User: Which surface of the PocR domain-containing protein from a Planctomycetota bacterium does this 90-residue minibinder cover?

Target: MEELYKSLLSGADMLTEQFKDHLFGMTELEGPVLMLVNDQGELCANHPSRIAFLNESPAILPAICRQIDDGYDPCVYAVDGGCIIGTQLATEKTHCGRFLMYLPGYRSETVQANMDLFELLLGQIQLICQLLEKNNQLHRRHLSALSKDPAALCS

Starting binder: NIFKEIAKFILAASIKALAELAGESDAEEIYDELDEKAEEESDGSDREDWSEKYREAKDKLDKEDASTEELKESAIVATAILIAAIEEFN

Predicted starting complex, target first:
């Protein structure tokens, strides 16, 4: 019942929370900082204290998100002490916002010189989102089939 | 190498998502299929080809009415291309 309710509540919100559960809990404290920026521009990060500099430069996130929304995807944006890379986070059916990654100590020129590699990494992030959405669709169909045969729910 | 660290982290999340789609009993098969497929891509493809091949494999995930097995296979191909590309880049 709770899983069905989550599927009906909001595709984008539920998918975003599942994506965070898969990625934000697995990130090392000293690695990249993972970020999601929703359609309202609200930021969620796995290590918010490590991106506090964004509060002092509030134009950075809107600029990156605008580039992604305008089709400059993947986006690479130089910041002091590193760079931020980003891509649209969406499936065919659901738009979750934008996924960003802050790479401390990593120059934007190095990312641009290896853009084909970083495109694969960001594409894999999008693939995780697609897999989660598909699993939700299959899980919803499975629950519907069990509802037609209550004995299959067992207990 | 921070690139490889990021890639390993993303791959772990990918395998977790694949295992959830296919059920826990299939996780070892997923690892085996990934290893085999990545070796095939490392032997048979150039860096210049991987972006297009990856996009083609990933786009198959958006097909409606694909079976769980077809989706799993497409995701494994895409993920294996990433693994092969990572081994090529130092």

Advisor: Mainly the target's helical stretch from Asn114 to Asn135, rich in leucine and glutamine, along with a patch around His22, Leu23 and Met26. The binder meets it with helices 1, 3 and 4. All structures and binding outcomes here come from prediction, not measurement.

User: The starting binder is the current lead. Is mutating it to K58Q/F89L predicted to be deleterious to binding?

Advisor: No, it is predicted to be neutral. Binder Lys58 hydrogen-bonds to target Gln126, whereas glutamine only grazes target Gly123, so that bond appears dispensable. Leu89 rests on target Leu117 as the phenylalanine does.

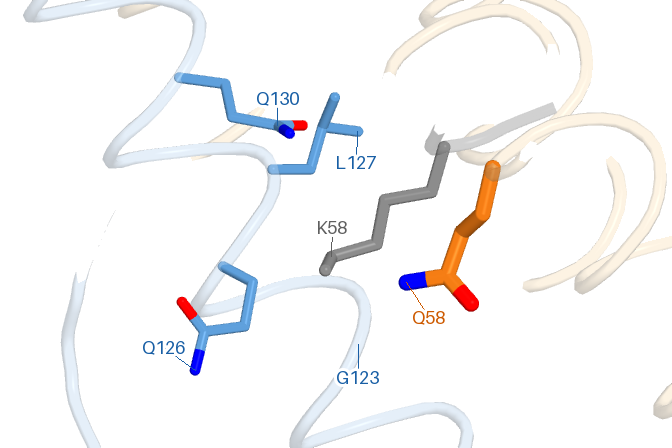
K58Q near target Gly123, Gln126, Leu127 and Gln130, with the old side chain gray, the new one orange and target residues blue. Here and below, any dashes link polar atoms that lie close in one sampled model; the text goes by what most predictions agree on, which may be fewer bonds.

User: Is F3M/L61F expected to bind more strongly than the current lead?

Advisor: No, the two are predicted to be equivalent. In helix 1, Met3 keeps target Leu117 and Phe118 but loses Leu121. In helix 3, the larger Phe61 reaches beyond target Leu127 to Gln130 and Leu131. Both positions stay hydrophobic, which may explain the tolerance.

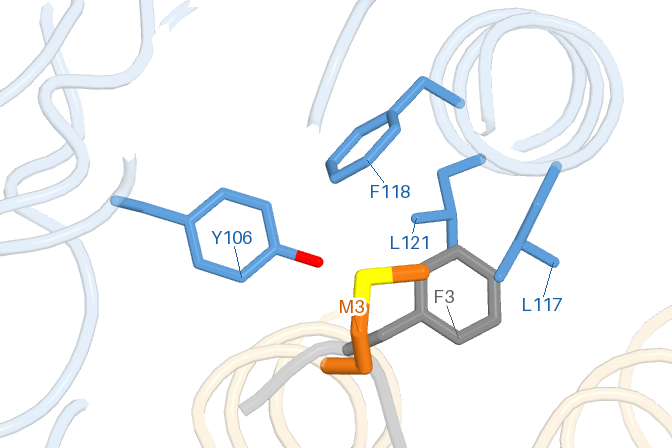
F3M beside target Tyr106, Leu117, Phe118 and Leu121.

User: True or false: F9M/K16L changes predicted binding very little.

Advisor: True. Flexible Met9 keeps target Met26 and trades Leu23 for Thr27 and Leu34, while Leu16 contacts target Met26 where the lysine lies against His22. Helix 1 seems to exchange one set of contacts for a comparable one.

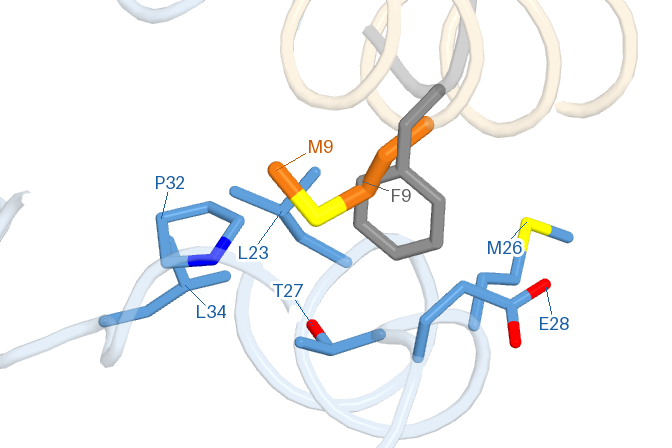
F9M among target Leu23, Met26, Thr27, Glu28, Pro32 and Leu34.

User: Classify K58N/D65K as affinity-enhancing, affinity-reducing or neutral.

Advisor: Neutral, by prediction. The short Asn58 gives up the hydrogen bond to target Gln126, again without evident cost. Binder loop position 65 has no lasting target contact with either charge.

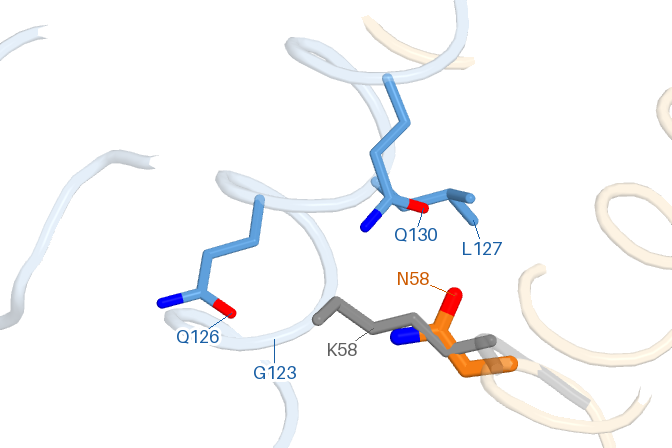
K58N near target Gly123, Gln126, Leu127 and Gln130.

User: Would A7K/A78T be a gain or a loss for binding?

Advisor: Neither one is predicted. In helix 4, Thr78 hydrogen-bonds to target Gln124 and leans on Leu127, both of which alanine only brushes. Lys7 loses the alanine's faint contact with target Leu121, and binder Phe3 also leaves that leucine, so gains and losses may cancel.

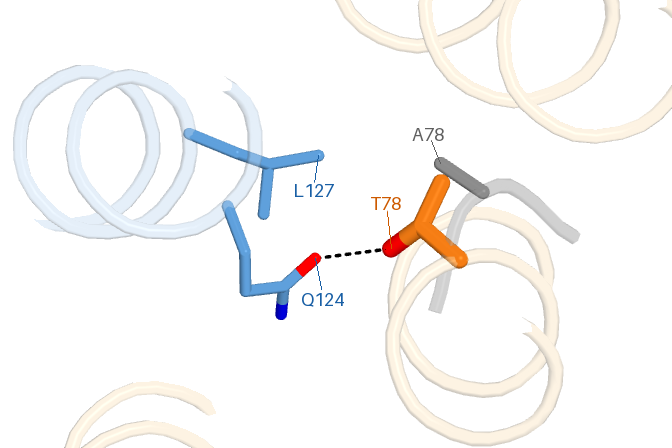
A78T beside target Gln124 and Leu127.

User: Is Y54M/L61I deleterious to binding?

Advisor: No, the prediction is neutral. Binder Tyr54 lies on target Leu120 and Gly123, hydrogen-bonding to Gln124 and the nearby backbone. Methionine keeps only Leu120, while Ile61 adds target Gln130 and Leu131. The tyrosine's hydrogen bonds look expendable, at least in this pairing.

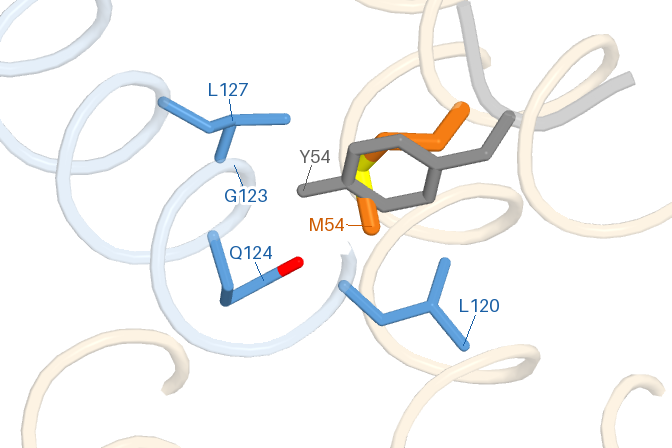
Y54M against target Leu120, Gly123, Gln124 and Leu127.

User: Is S51A/D62N a stronger binder than the current lead?

Advisor: No, it is modelled as equivalent. Asn62 keeps the hydrogen bond to target Gln130 and removes a negative charge near target Glu92, but that repulsion seems to cost little. Binder position 51 only skims the target as either serine or alanine.

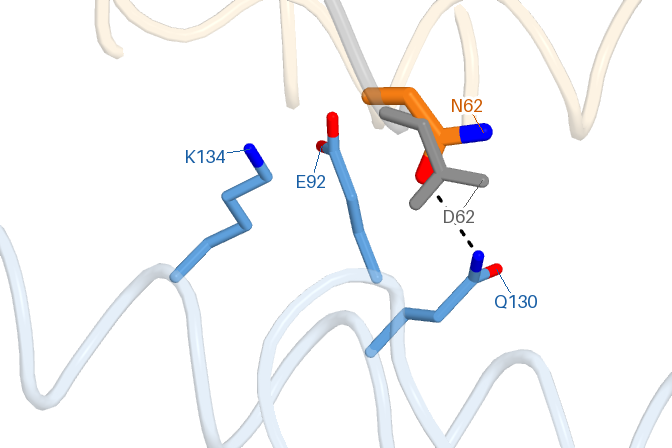
D62N near target Glu92, Gln130 and Lys134.

User: True or false: L18K/R47W leaves binding much the same.

Advisor: False; predicted binding deteriorates sharply, and the binder can no longer be placed reliably. In the current lead, Leu18 sits on target Leu131, while Arg47 forms a salt bridge with target Asp116 and a hydrogen bond with Asn114. Lysine would bring charge to a hydrophobic contact, and tryptophan cannot form a salt bridge. Either could be responsible.

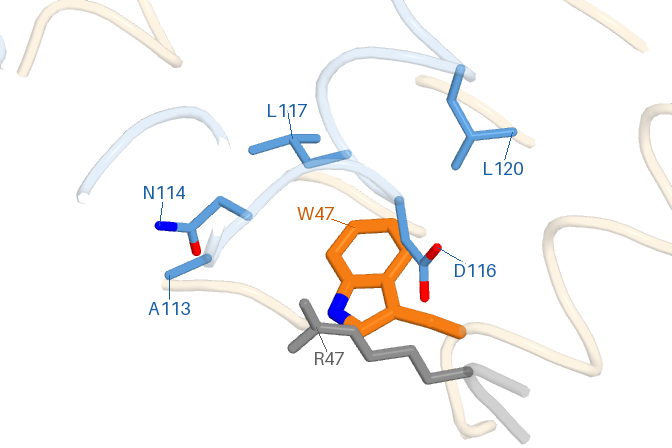
R47W with target Ala113, Asn114, Asp116, Leu117 and Leu120.

User: How would you classify the effect of I10S/L18Y on affinity?

Advisor: Strongly affinity-reducing, in the prediction. Binder Ile10 fits against target Leu121, Gln124 and Ile125, and the small, polar serine retains only Gln124. Tyr18 largely loses target Leu131. Weakened hydrophobic packing on helix 1 is a likely cause, though the two effects cannot be separated.

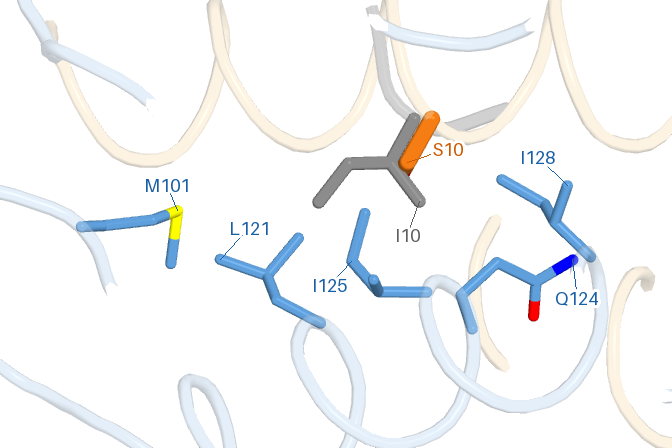
I10S facing target Met101, Leu121, Gln124, Ile125 and Ile128.

User: Is I2V/E20R a gain or a loss?

Advisor: Neither, as computed. The shorter Val2 lets go of target Tyr106. Binder Glu20 hydrogen-bonds to target His22, whereas arginine makes only glancing contact there. These contacts, toward either end of helix 1, appear to contribute little.

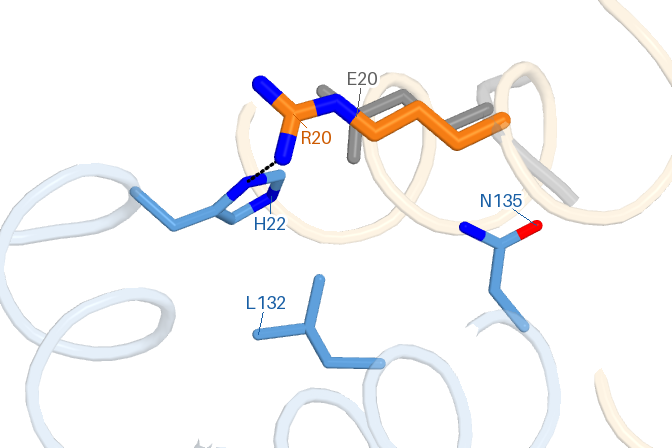
E20R near target His22, Leu132 and Asn135.

User: Is I10L/S51A deleterious?

Advisor: No, it is expected to be neutral. Leu10 matches isoleucine in size and hydrophobicity and meets the same target residues, Leu121, Gln124 and Ile125. Ala51 makes no persistent contact, but the serine has little to lose. The starting binder remains the current lead.

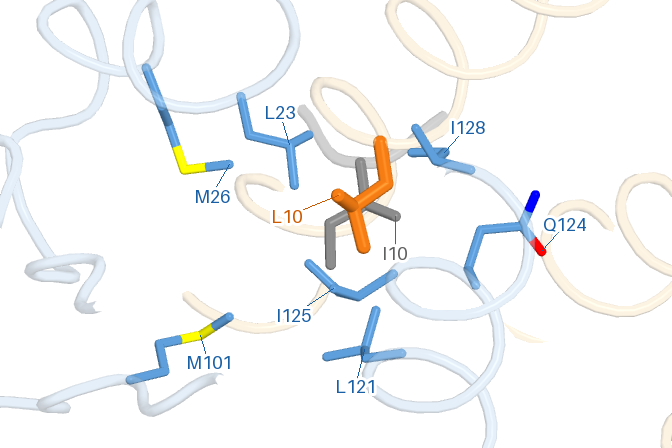
I10L with target Leu23, Met26, Met101, Leu121, Gln124, Ile125 and Ile128.

User: Does I10F/Y54I bind more strongly than the current lead?

Advisor: No, it is predicted to be far weaker. Phe10 reaches target Leu23, Leu34 and Phe99 but leaves Gln124. Ile54 loses the tyrosine's hydrogen bonds and scarcely meets target Leu120, and binder Arg47 loses its bond to target Asn114. The bulky ring may shift the binder, or isoleucine may lack the reach of tyrosine and methionine.

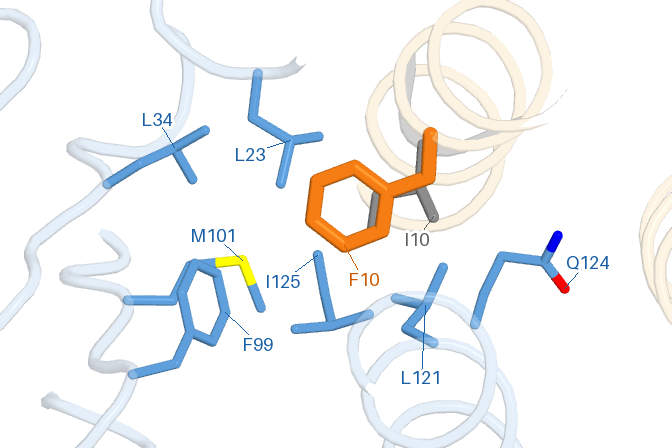
I10F among target Leu23, Leu34, Phe99, Met101, Leu121, Gln124 and Ile125.

User: True or false: I10L/L71N makes very little difference to binding.

Advisor: False; predicted binding improves, and this mutant becomes the current lead. Leu10 keeps the isoleucine's partners, and Asn71 in helix 4 lies against target Lys134 as the leucine does. Nearby, the backbone of binder Lys63 gains a hydrogen bond to Lys134, and binder Glu64 meets target Lys93. A polar residue may suit this charged edge better. The neutral I10L/S51A result points toward L71N, but no mutant tests it alone.

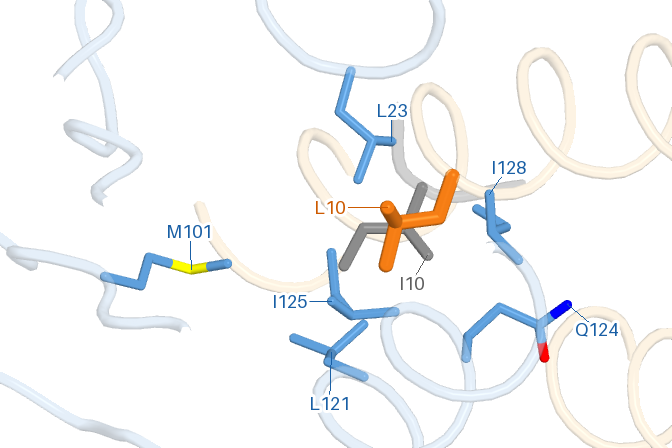
I10L with target Leu23, Met101, Leu121, Gln124, Ile125 and Ile128.

User: Added to that lead, is A12K/A17L affinity-enhancing, affinity-reducing or neutral?

Advisor: It is predicted to be affinity-enhancing, and both mutations join the current lead. Binder Ala17 touches only target Leu131. Leucine also reaches His22, Ile128 and Leu132, and its backbone hydrogen-bonds to Asn135, although binder Glu20 loses its bond to His22. Position 12 has no stable contact before or after, so filling the hydrophobic space at 17 is the likelier explanation, though unproven.

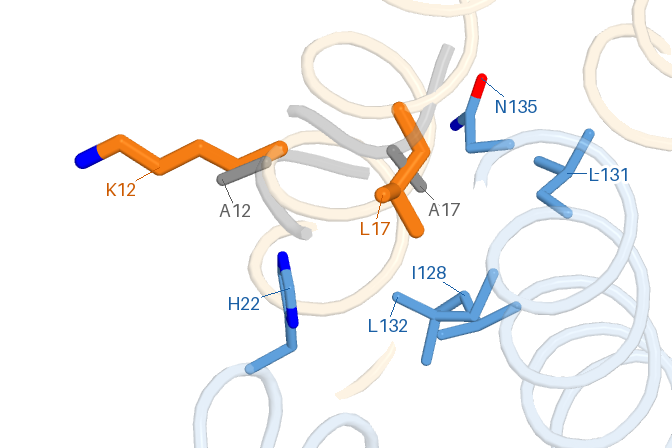
A17L and A12K with target His22, Ile128, Leu131, Leu132 and Asn135.

User: Would W50D/Y54I be a gain or a loss against the current lead?

Advisor: A predicted loss, so neither mutation is kept. Asp50 gives up the tryptophan's light contact with target Leu120, and Ile54 again sheds the tyrosine's hydrogen bonds and most of its packing. Binder Arg47 also loses its bonds to target Asn114 and Asp116. Leaving Leu120 poorly covered may loosen helix 3, and a new negative charge near Asp116 may add to that.

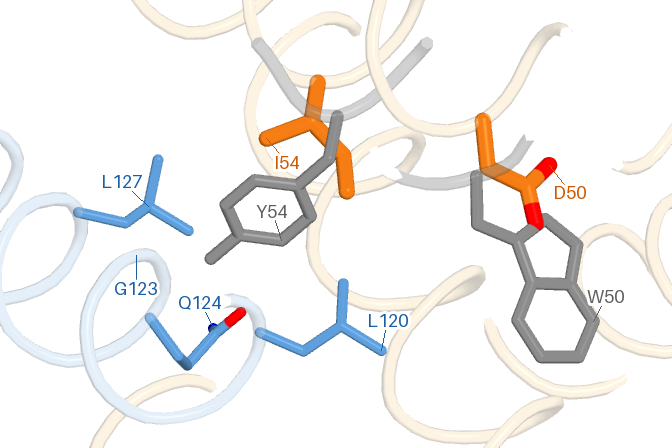
Y54I and W50D with target Leu120, Gly123, Gln124 and Leu127.

User: Which design is best overall, and what does this target want from a binder?

Advisor: The best carries I10L/A12K/A17L/L71N. It is predicted to bind better than the starting binder, with a confidently modelled interface.

Final binder: NIFKEIAKFLLKASIKLLAELAGESDAEEIYDELDEKAEEESDGSDREDWSEKYREAKDKLDKEDASTEENKESAIVATAILIAAIEEFN

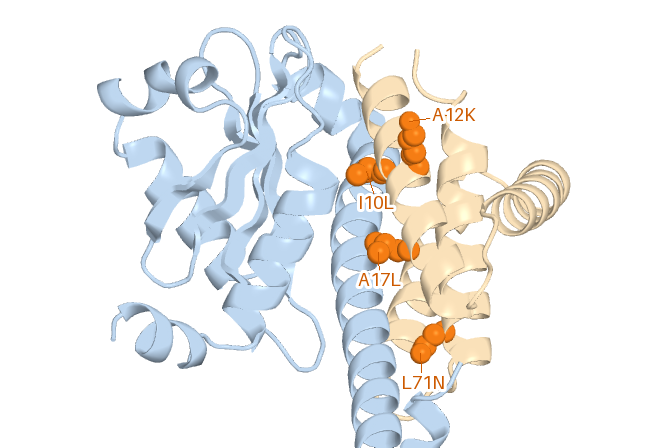
The whole final complex, with the target pale blue, the binder pale orange and side chains that differ from the start as orange spheres.

The predictions favor medium-sized aliphatic side chains along binder helix 1: leucine or isoleucine at 10 against target Leu121 and Ile125, leucine at 17 against Ile128, Leu131 and Leu132, and leucine at 18 on Leu131. In helix 3, they favor keeping Arg47 beside target Asp116 and a far-reaching side chain at 54, tyrosine or methionine, over Leu120. Asparagine at 71 appears to suit the edge by target Lys134.

Binder positions 3, 9, 61 and 89 accept other hydrophobic residues, while the polar swaps at 20, 58 and 62 make little predicted difference. Binder Ser14 and Thr79 hydrogen-bond to target Gln124, but their importance is untested.

Since every mutation comes paired with another, the warnings are inferences. The predictions argue against serine or phenylalanine at 10, lysine or tyrosine at 18, tryptophan at 47, aspartate at 50 and isoleucine at 54.